The site on this toxin from Gammaproteobacteria posed a mixed chemical problem: nonpolar side chains on its strands lay beside loops bearing histidine, arginine and glutamate. A binder had to cover the greasy patch while accommodating those polar groups and stretches of exposed backbone.

The target sequence: MQKKMSDRMHKIVIRPAAKKDIKKIWLYTYKYWGEQQADNYTNSLGEAINAIPVNPKIGSSIEHIRKGYRLYHFTHHFVIYRITSTTIDIVRVLGESMAIKRHL

The starting binder: MLEEVDKAIEKMERRLKKASSSKESKRLRLIINQLKIIRGELSKFSEEEREYIISLLKSGDPASAKAAGEFALQKLLDEDE

This 81-residue minibinder met the target through its second and fourth helices. Each trial made swaps in the incumbent, the best design so far, and was compared with it. All structures and binding effects here were computed, not measured.

## Trial 1: position 44

Put simply, lysine 44 to arginine left predicted binding about the same. The lysine had sat near the target's like-charged Arg92. Arginine gained a salt bridge to target Asp21 but lay close to both Arg92 and Lys24, so attraction and repulsion may have cancelled. The incumbent stayed.

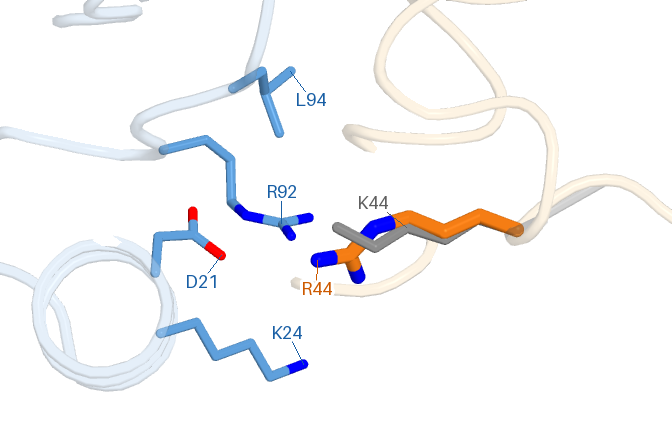
Lysine 44 to arginine near Asp21, Lys24 and Arg92, with the old side chain gray, the new one orange and target residues blue. In every panel, a dashed line is a polar contact in that particular model; a bond that most other predictions lack is treated as absent in the text.

## Trial 2: positions 30, 33 and 40

The verdict on leucine 30 to glutamine, asparagine 33 to alanine and glycine 40 to arginine was sharply reduced predicted binding. Asn33 had rested on target Phe78, while Leu30 and Gly40 grazed the loops around target Ile62 and Glu96, respectively. The variant could not be placed reliably, leaving the cause unresolved, and was dropped.

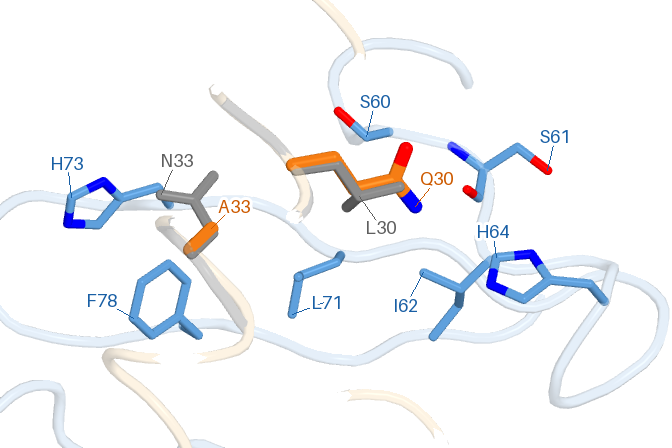
Asparagine 33 to alanine and leucine 30 to glutamine, laid onto the earlier pose near target Ile62, Leu71 and Phe78.

## Trial 3: positions 40, 70 and 77

A note on glycine 40 to alanine, glutamate 70 to asparagine and leucine 77 to phenylalanine: predicted binding fell steeply. Glu70 had hydrogen-bonded to target His64, and Leu77 had nestled against target Arg66, Tyr69 and Ile80. Extra bulk at 40 or 77 might have crowded the interface, but no dependable pose emerged to show it. The swaps were discarded.

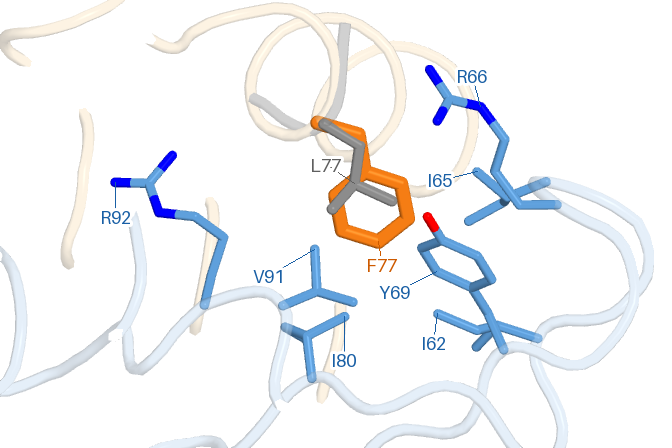
Leucine 77 to phenylalanine beside target Arg66, Tyr69 and Ile80.

## Trial 4: positions 30 and 41

Put simply, leucine 30 to aspartate with glutamate 41 to arginine made the modelled grip far weaker. Glu41 had lain against target Leu94 and hydrogen-bonded to the Gly95 backbone. Reversing its charge could have been costly, as could putting an acid near target Ile62, but the variant's placement was too uncertain to say. Neither was kept.

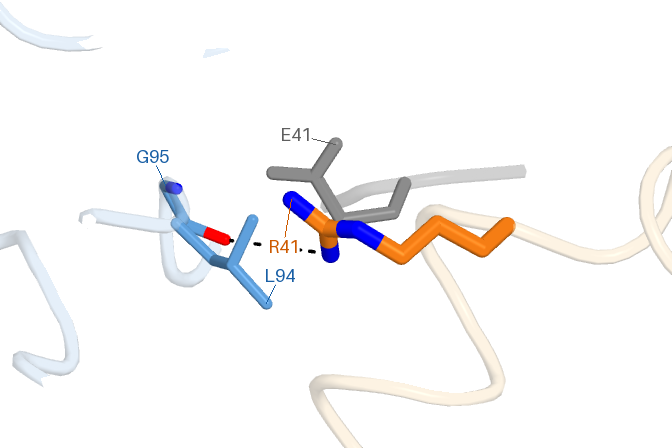
Glutamate 41 to arginine near target Leu94 and Gly95.

## Trial 5: position 70

The verdict on glutamate 70 to aspartate was improved predicted binding. The shorter acid retained the hydrogen bond to target His64 and the contact with Ile65, although it no longer lay against the histidine. Binder Lys66 also gained a hydrogen bond to His64, suggesting that one methylene fewer let this loop meet helix 4 more favorably. This became the incumbent.

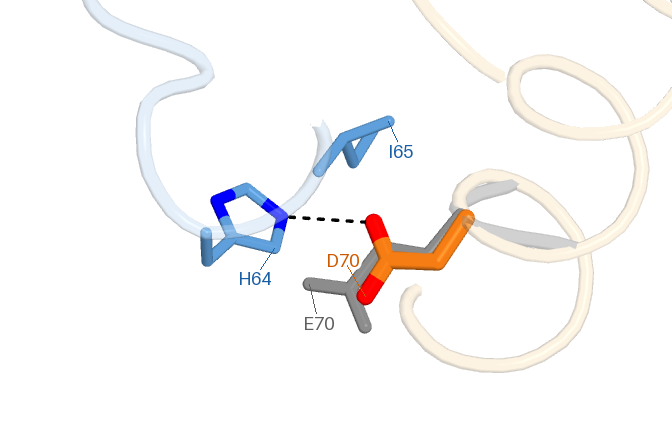
Glutamate 70 to aspartate beside target His64 and Ile65.

## Trial 6: position 36

With lysine 36 to alanine, predicted binding went down. Both residues touched target Phe78 and Glu96, so the contacts alone did not explain the loss. Lysine's long chain plausibly covered more of the ring, with its positive charge complementing the glutamate. Lys36 was retained.

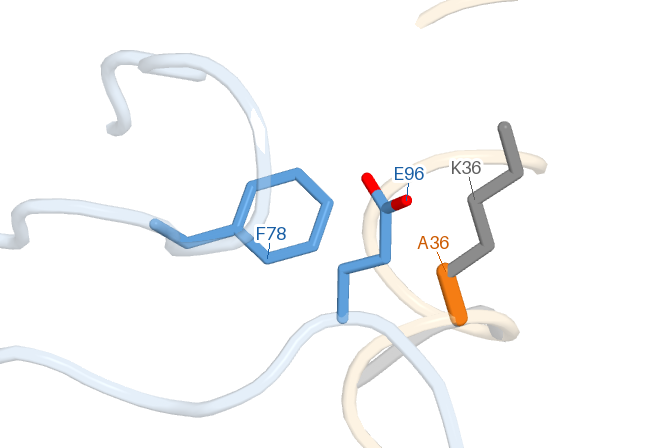
Lysine 36 to alanine near target Phe78 and Glu96.

## Trial 7: positions 33, 41 and 70

Put simply, asparagine 33 to leucine, glutamate 41 to aspartate and aspartate 70 to proline made the binder stick far less tightly in the model. The original residues had engaged target Phe78, Gly95 and His64, respectively. Proline lacks a hydrogen-bonding side chain and can distort a helix, making it a suspect, though without a credible pose that remained conjecture. The incumbent held.

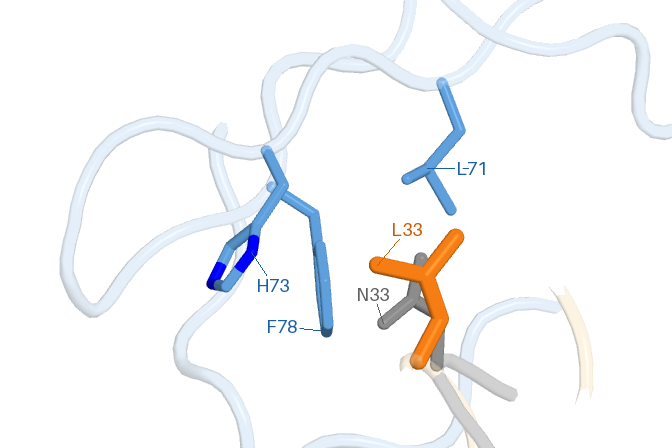
Asparagine 33 to leucine near target Leu71, His73 and Phe78.

## Trial 8: positions 42, 43 and 73

The verdict on leucine 42 to tryptophan, serine 43 to aspartate and leucine 73 to valine was stronger predicted binding. Positions 42 and 43 had made no lasting target contact; now Asp43 leaned on target Met98 and Trp42 brushed it. Val73 kept leucine's contact with target Ile65, which binder Gln74 also regained. Wider coverage may have helped, although no swap was tested alone. All three were carried forward.

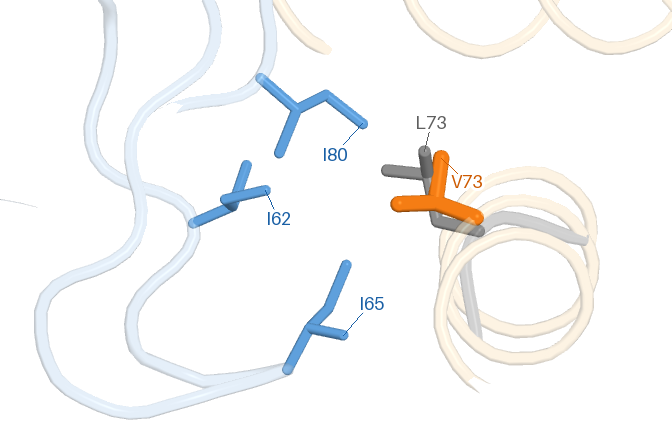
Leucine 73 to valine near target Ile62, Ile65 and Ile80.

## Trial 9: positions 30 and 70

A note on leucine 30 to valine and aspartate 70 to serine: predicted binding dropped sharply. Leu30 had by now settled against target Ile62, whereas the shorter valine only skimmed Ser60 and His64. Ser70 preserved the His64 hydrogen bond and Ile65 contact but gave up the negative charge. Lost nonpolar reach, lost charge or both could have mattered. The pair was rejected.

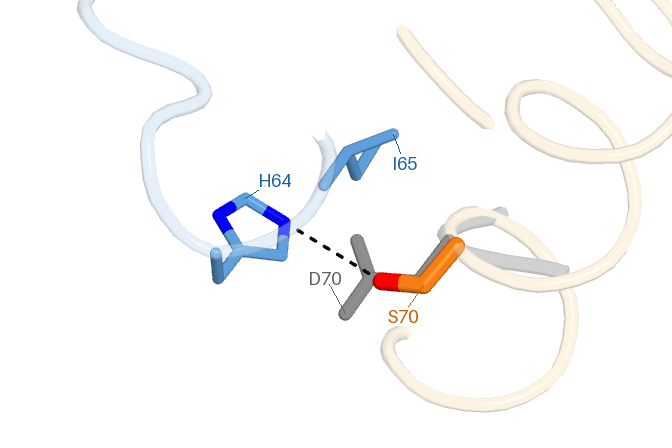
Aspartate 70 to serine beside target His64 and Ile65.

## Trial 10: positions 80 and 81

Put simply, aspartate 80 to alanine with glutamate 81 to aspartate tightened predicted binding. Asp80, salt-bridged to target Arg92 at the start, had no persistent partner in the incumbent; alanine now sat against that arginine. Position 81 lost a faint touch on target Lys20. Replacing an idle acid with a small, helix-friendly residue may have helped, though the swaps could not be separated. This became the incumbent.

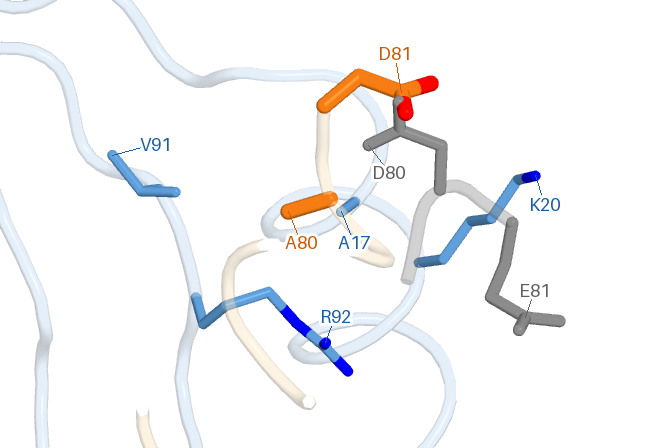
Aspartate 80 to alanine and glutamate 81 to aspartate near target Lys20 and Arg92.

## Trial 11: positions 33 and 36

The verdict on asparagine 33 to arginine and lysine 36 to arginine was much weaker predicted binding. Both kept their contacts around target Phe78. Arg33 added a hydrogen bond to target Ser60, and binder Lys44 gained a salt bridge to target Asp21, but binder Arg39 lost its hydrogen bond to the target's Glu96 backbone. The bulky guanidinium groups may have shifted helix 2. Neither was adopted.

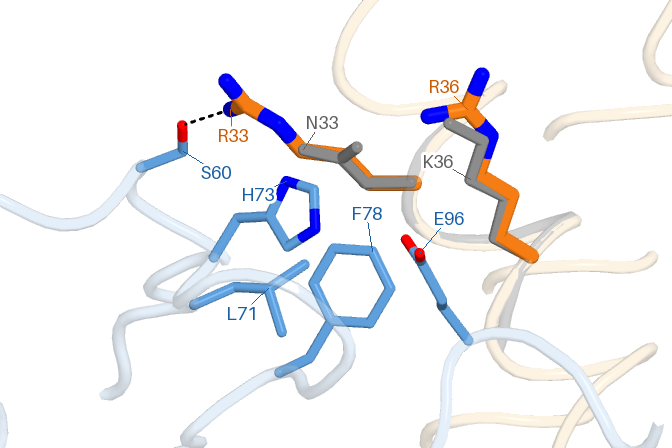
Lysine 36 to arginine and asparagine 33 to arginine near target Ser60, Phe78 and Glu96.

## Trial 12: positions 74 and 81

After glutamine 74 to arginine and aspartate 81 to glutamate, predicted binding essentially stayed put. Arg74 traded glutamine's packing against target Ile65 for glancing contacts along that loop. Glu81, unlike the unengaged aspartate, formed salt bridges with target Arg15 and Arg66 and a hydrogen bond to Tyr69. These gains may have offset the looser packing, or been worth little at an exposed chain end. The incumbent remained.

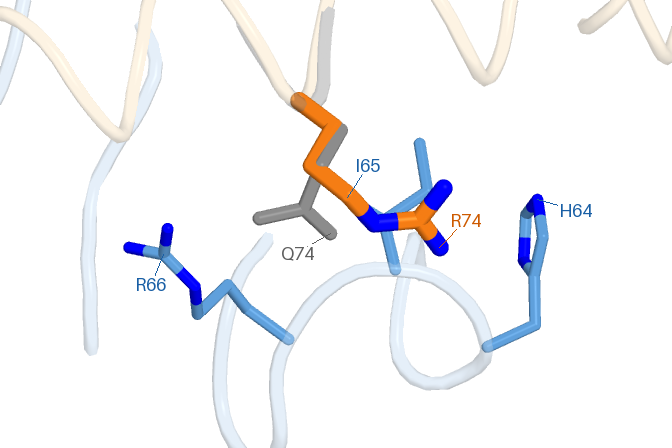
Glutamine 74 to arginine beside target His64, Ile65 and Arg66.

## Trial 13: position 41

Put simply, glutamate 41 to threonine left the modelled grip much as before. Threonine still touched target Leu94 but lost the hydrogen bond to the Gly95 backbone. That bond therefore appeared dispensable, at least with the leucine still covered. Glu41 stayed.

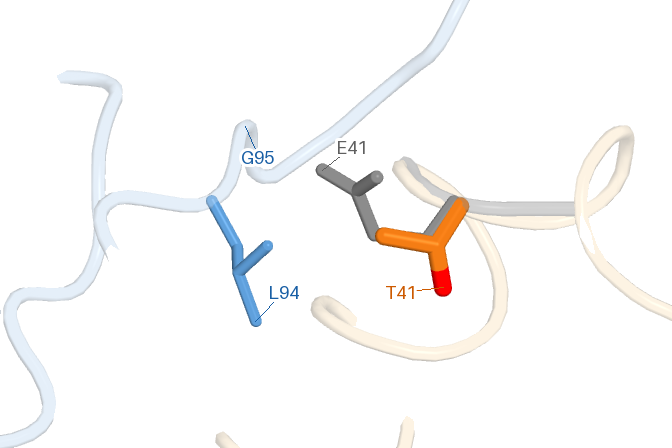
Glutamate 41 to threonine near target Leu94 and Gly95.

## Trial 14: positions 41 and 77

The verdict on glutamate 41 to glutamine and leucine 77 to valine was roughly unchanged predicted binding. Gln41 reproduced glutamate's contacts with target Leu94 and Gly95, suggesting that charge was unnecessary there. Val77 held onto target Tyr69 and Ile80 but lost Arg66, while binder Asp81 gained a possibly compensating salt bridge to target Arg15. Neither swap was carried forward.

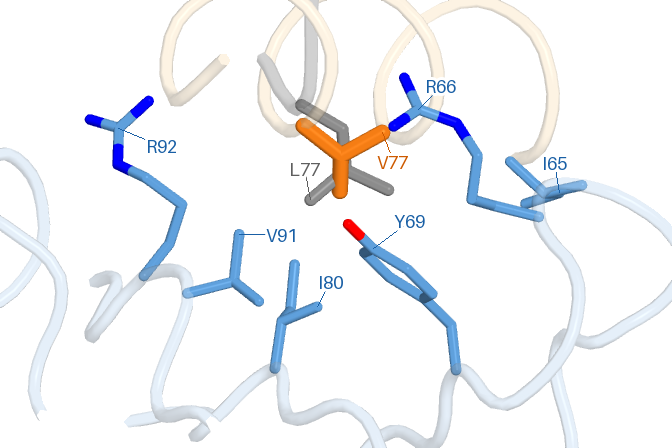
Leucine 77 to valine near target Arg66, Tyr69 and Ile80.

## Trial 15: positions 40, 43 and 79

A note on glycine 40 to lysine, aspartate 43 to tyrosine and glutamate 79 to tryptophan: predicted binding went down a long way. Lys40 pressed against target Gly95 and Glu96, which glycine had merely skirted. Tyr43 lost target Met98, Trp79 lost a marginal touch on target Arg92, and binder Arg39 let go of the target's Glu96 backbone and Ser97. Perhaps lysine wedged the loop away, though its effect was not isolated. The incumbent stood.

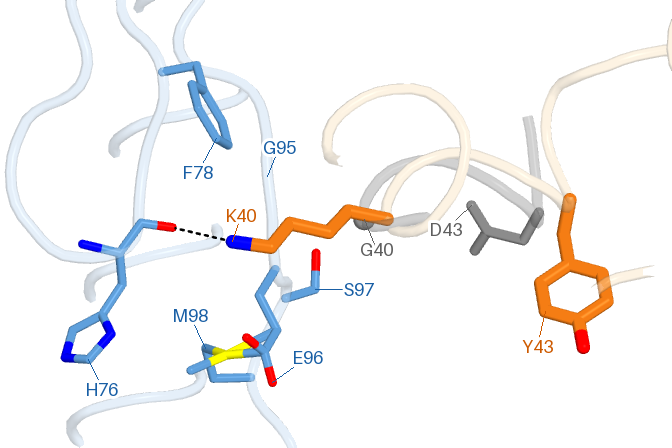
Glycine 40 to lysine and aspartate 43 to tyrosine along the target stretch from Gly95 to Met98.

## Trial 16: positions 39 and 76

Put simply, arginine 39 to phenylalanine with leucine 76 to proline greatly weakened predicted binding. Arg39 had bonded to the target's Glu96 backbone, which phenylalanine's ring cannot do. Leu76 had touched target Leu94 and hydrogen-bonded through its own backbone to target Arg92, an arrangement proline could distort. The model found no trustworthy pose to distinguish these explanations, and both swaps were dropped.

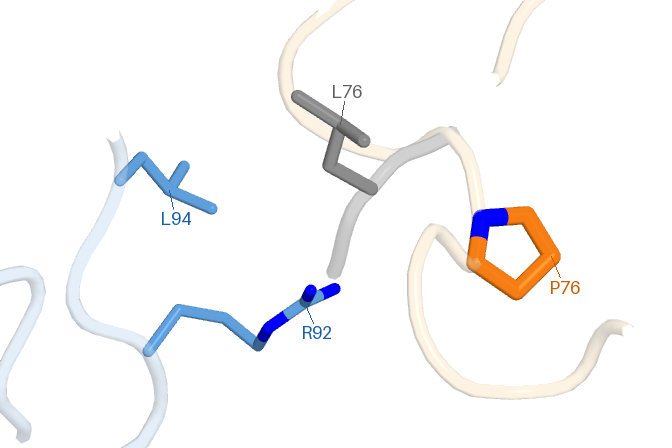
Leucine 76 to proline, laid onto the earlier pose near target Arg92 and Leu94.

## Trial 17: positions 37, 41 and 70

The verdict on isoleucine 37 to valine, glutamate 41 to glycine and aspartate 70 to proline was greatly reduced predicted binding. Ile37 had spanned target Leu71, Phe78 and Leu94; valine reached only Phe78. Gly41 left the interface, and Pro70 kept target Ile65 but lost the His64 hydrogen bond. Binder Leu30 and Asp43 also disengaged, although Asp81 paired with target Arg15. Both helices seemed to have loosened, and the variant was discarded.

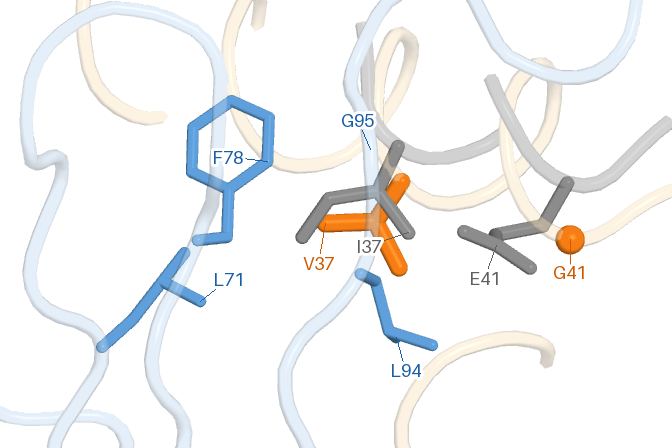
Isoleucine 37 to valine and glutamate 41 to glycine near target Leu71, Phe78 and Leu94.

## What the target wanted

The best design came from trial 10 and carried Trp42, Asp43, Asp70, Val73, Ala80 and Asp81. It was predicted to bind far better than the start, with a confidently modelled interface.

Its sequence: MLEEVDKAIEKMERRLKKASSSKESKRLRLIINQLKIIRGEWDKFSEEEREYIISLLKSGDPASAKAAGDFAVQKLLDEAD

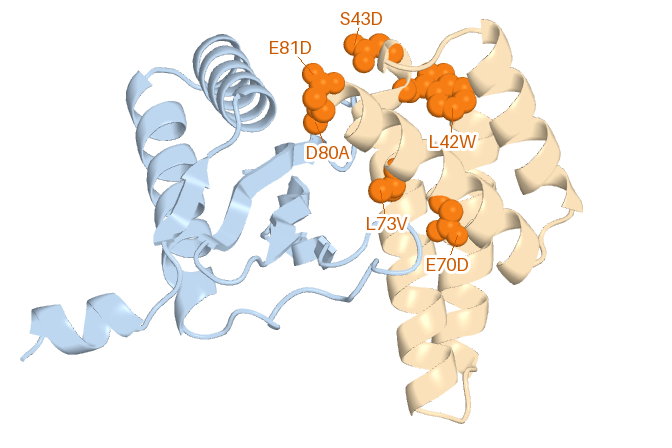
The final complex, target pale blue and binder pale orange, with side chains differing from the start as orange spheres.

On helix 2, the predictions favored aliphatic side chains with enough reach: Leu30 for target Ile62, and Ile37 for target Leu71, Phe78 and Leu94. Asn33 and Lys36 completed the cover of Phe78, with lysine preferred to alanine. Along the target's Gly95 to Met98 stretch, they favored a hydrogen-bond donor at Arg39, tiny Gly40, and Asp43 against Met98. Position 41 accepted glutamate, glutamine or threonine, each touching target Leu94.

On helix 4, they favored a short acid at 70 for target His64, Val73 and Gln74 against target Ile65, and an aliphatic residue at 77 for target Tyr69 and Ile80. Binder Leu76 and Ala80 met target Arg92, while Asp78, never varied, paired with target Arg66.

The predictions argued against prolines in helix 4, enlarging Gly40, paired arginines at 33 and 36, and trimming Leu30 or Ile37, although all these warnings came from combined swaps. Extra salt bridges at the rim brought no clear predicted gain; keeping the nonpolar patch covered and the neighboring loops engaged appeared to matter more.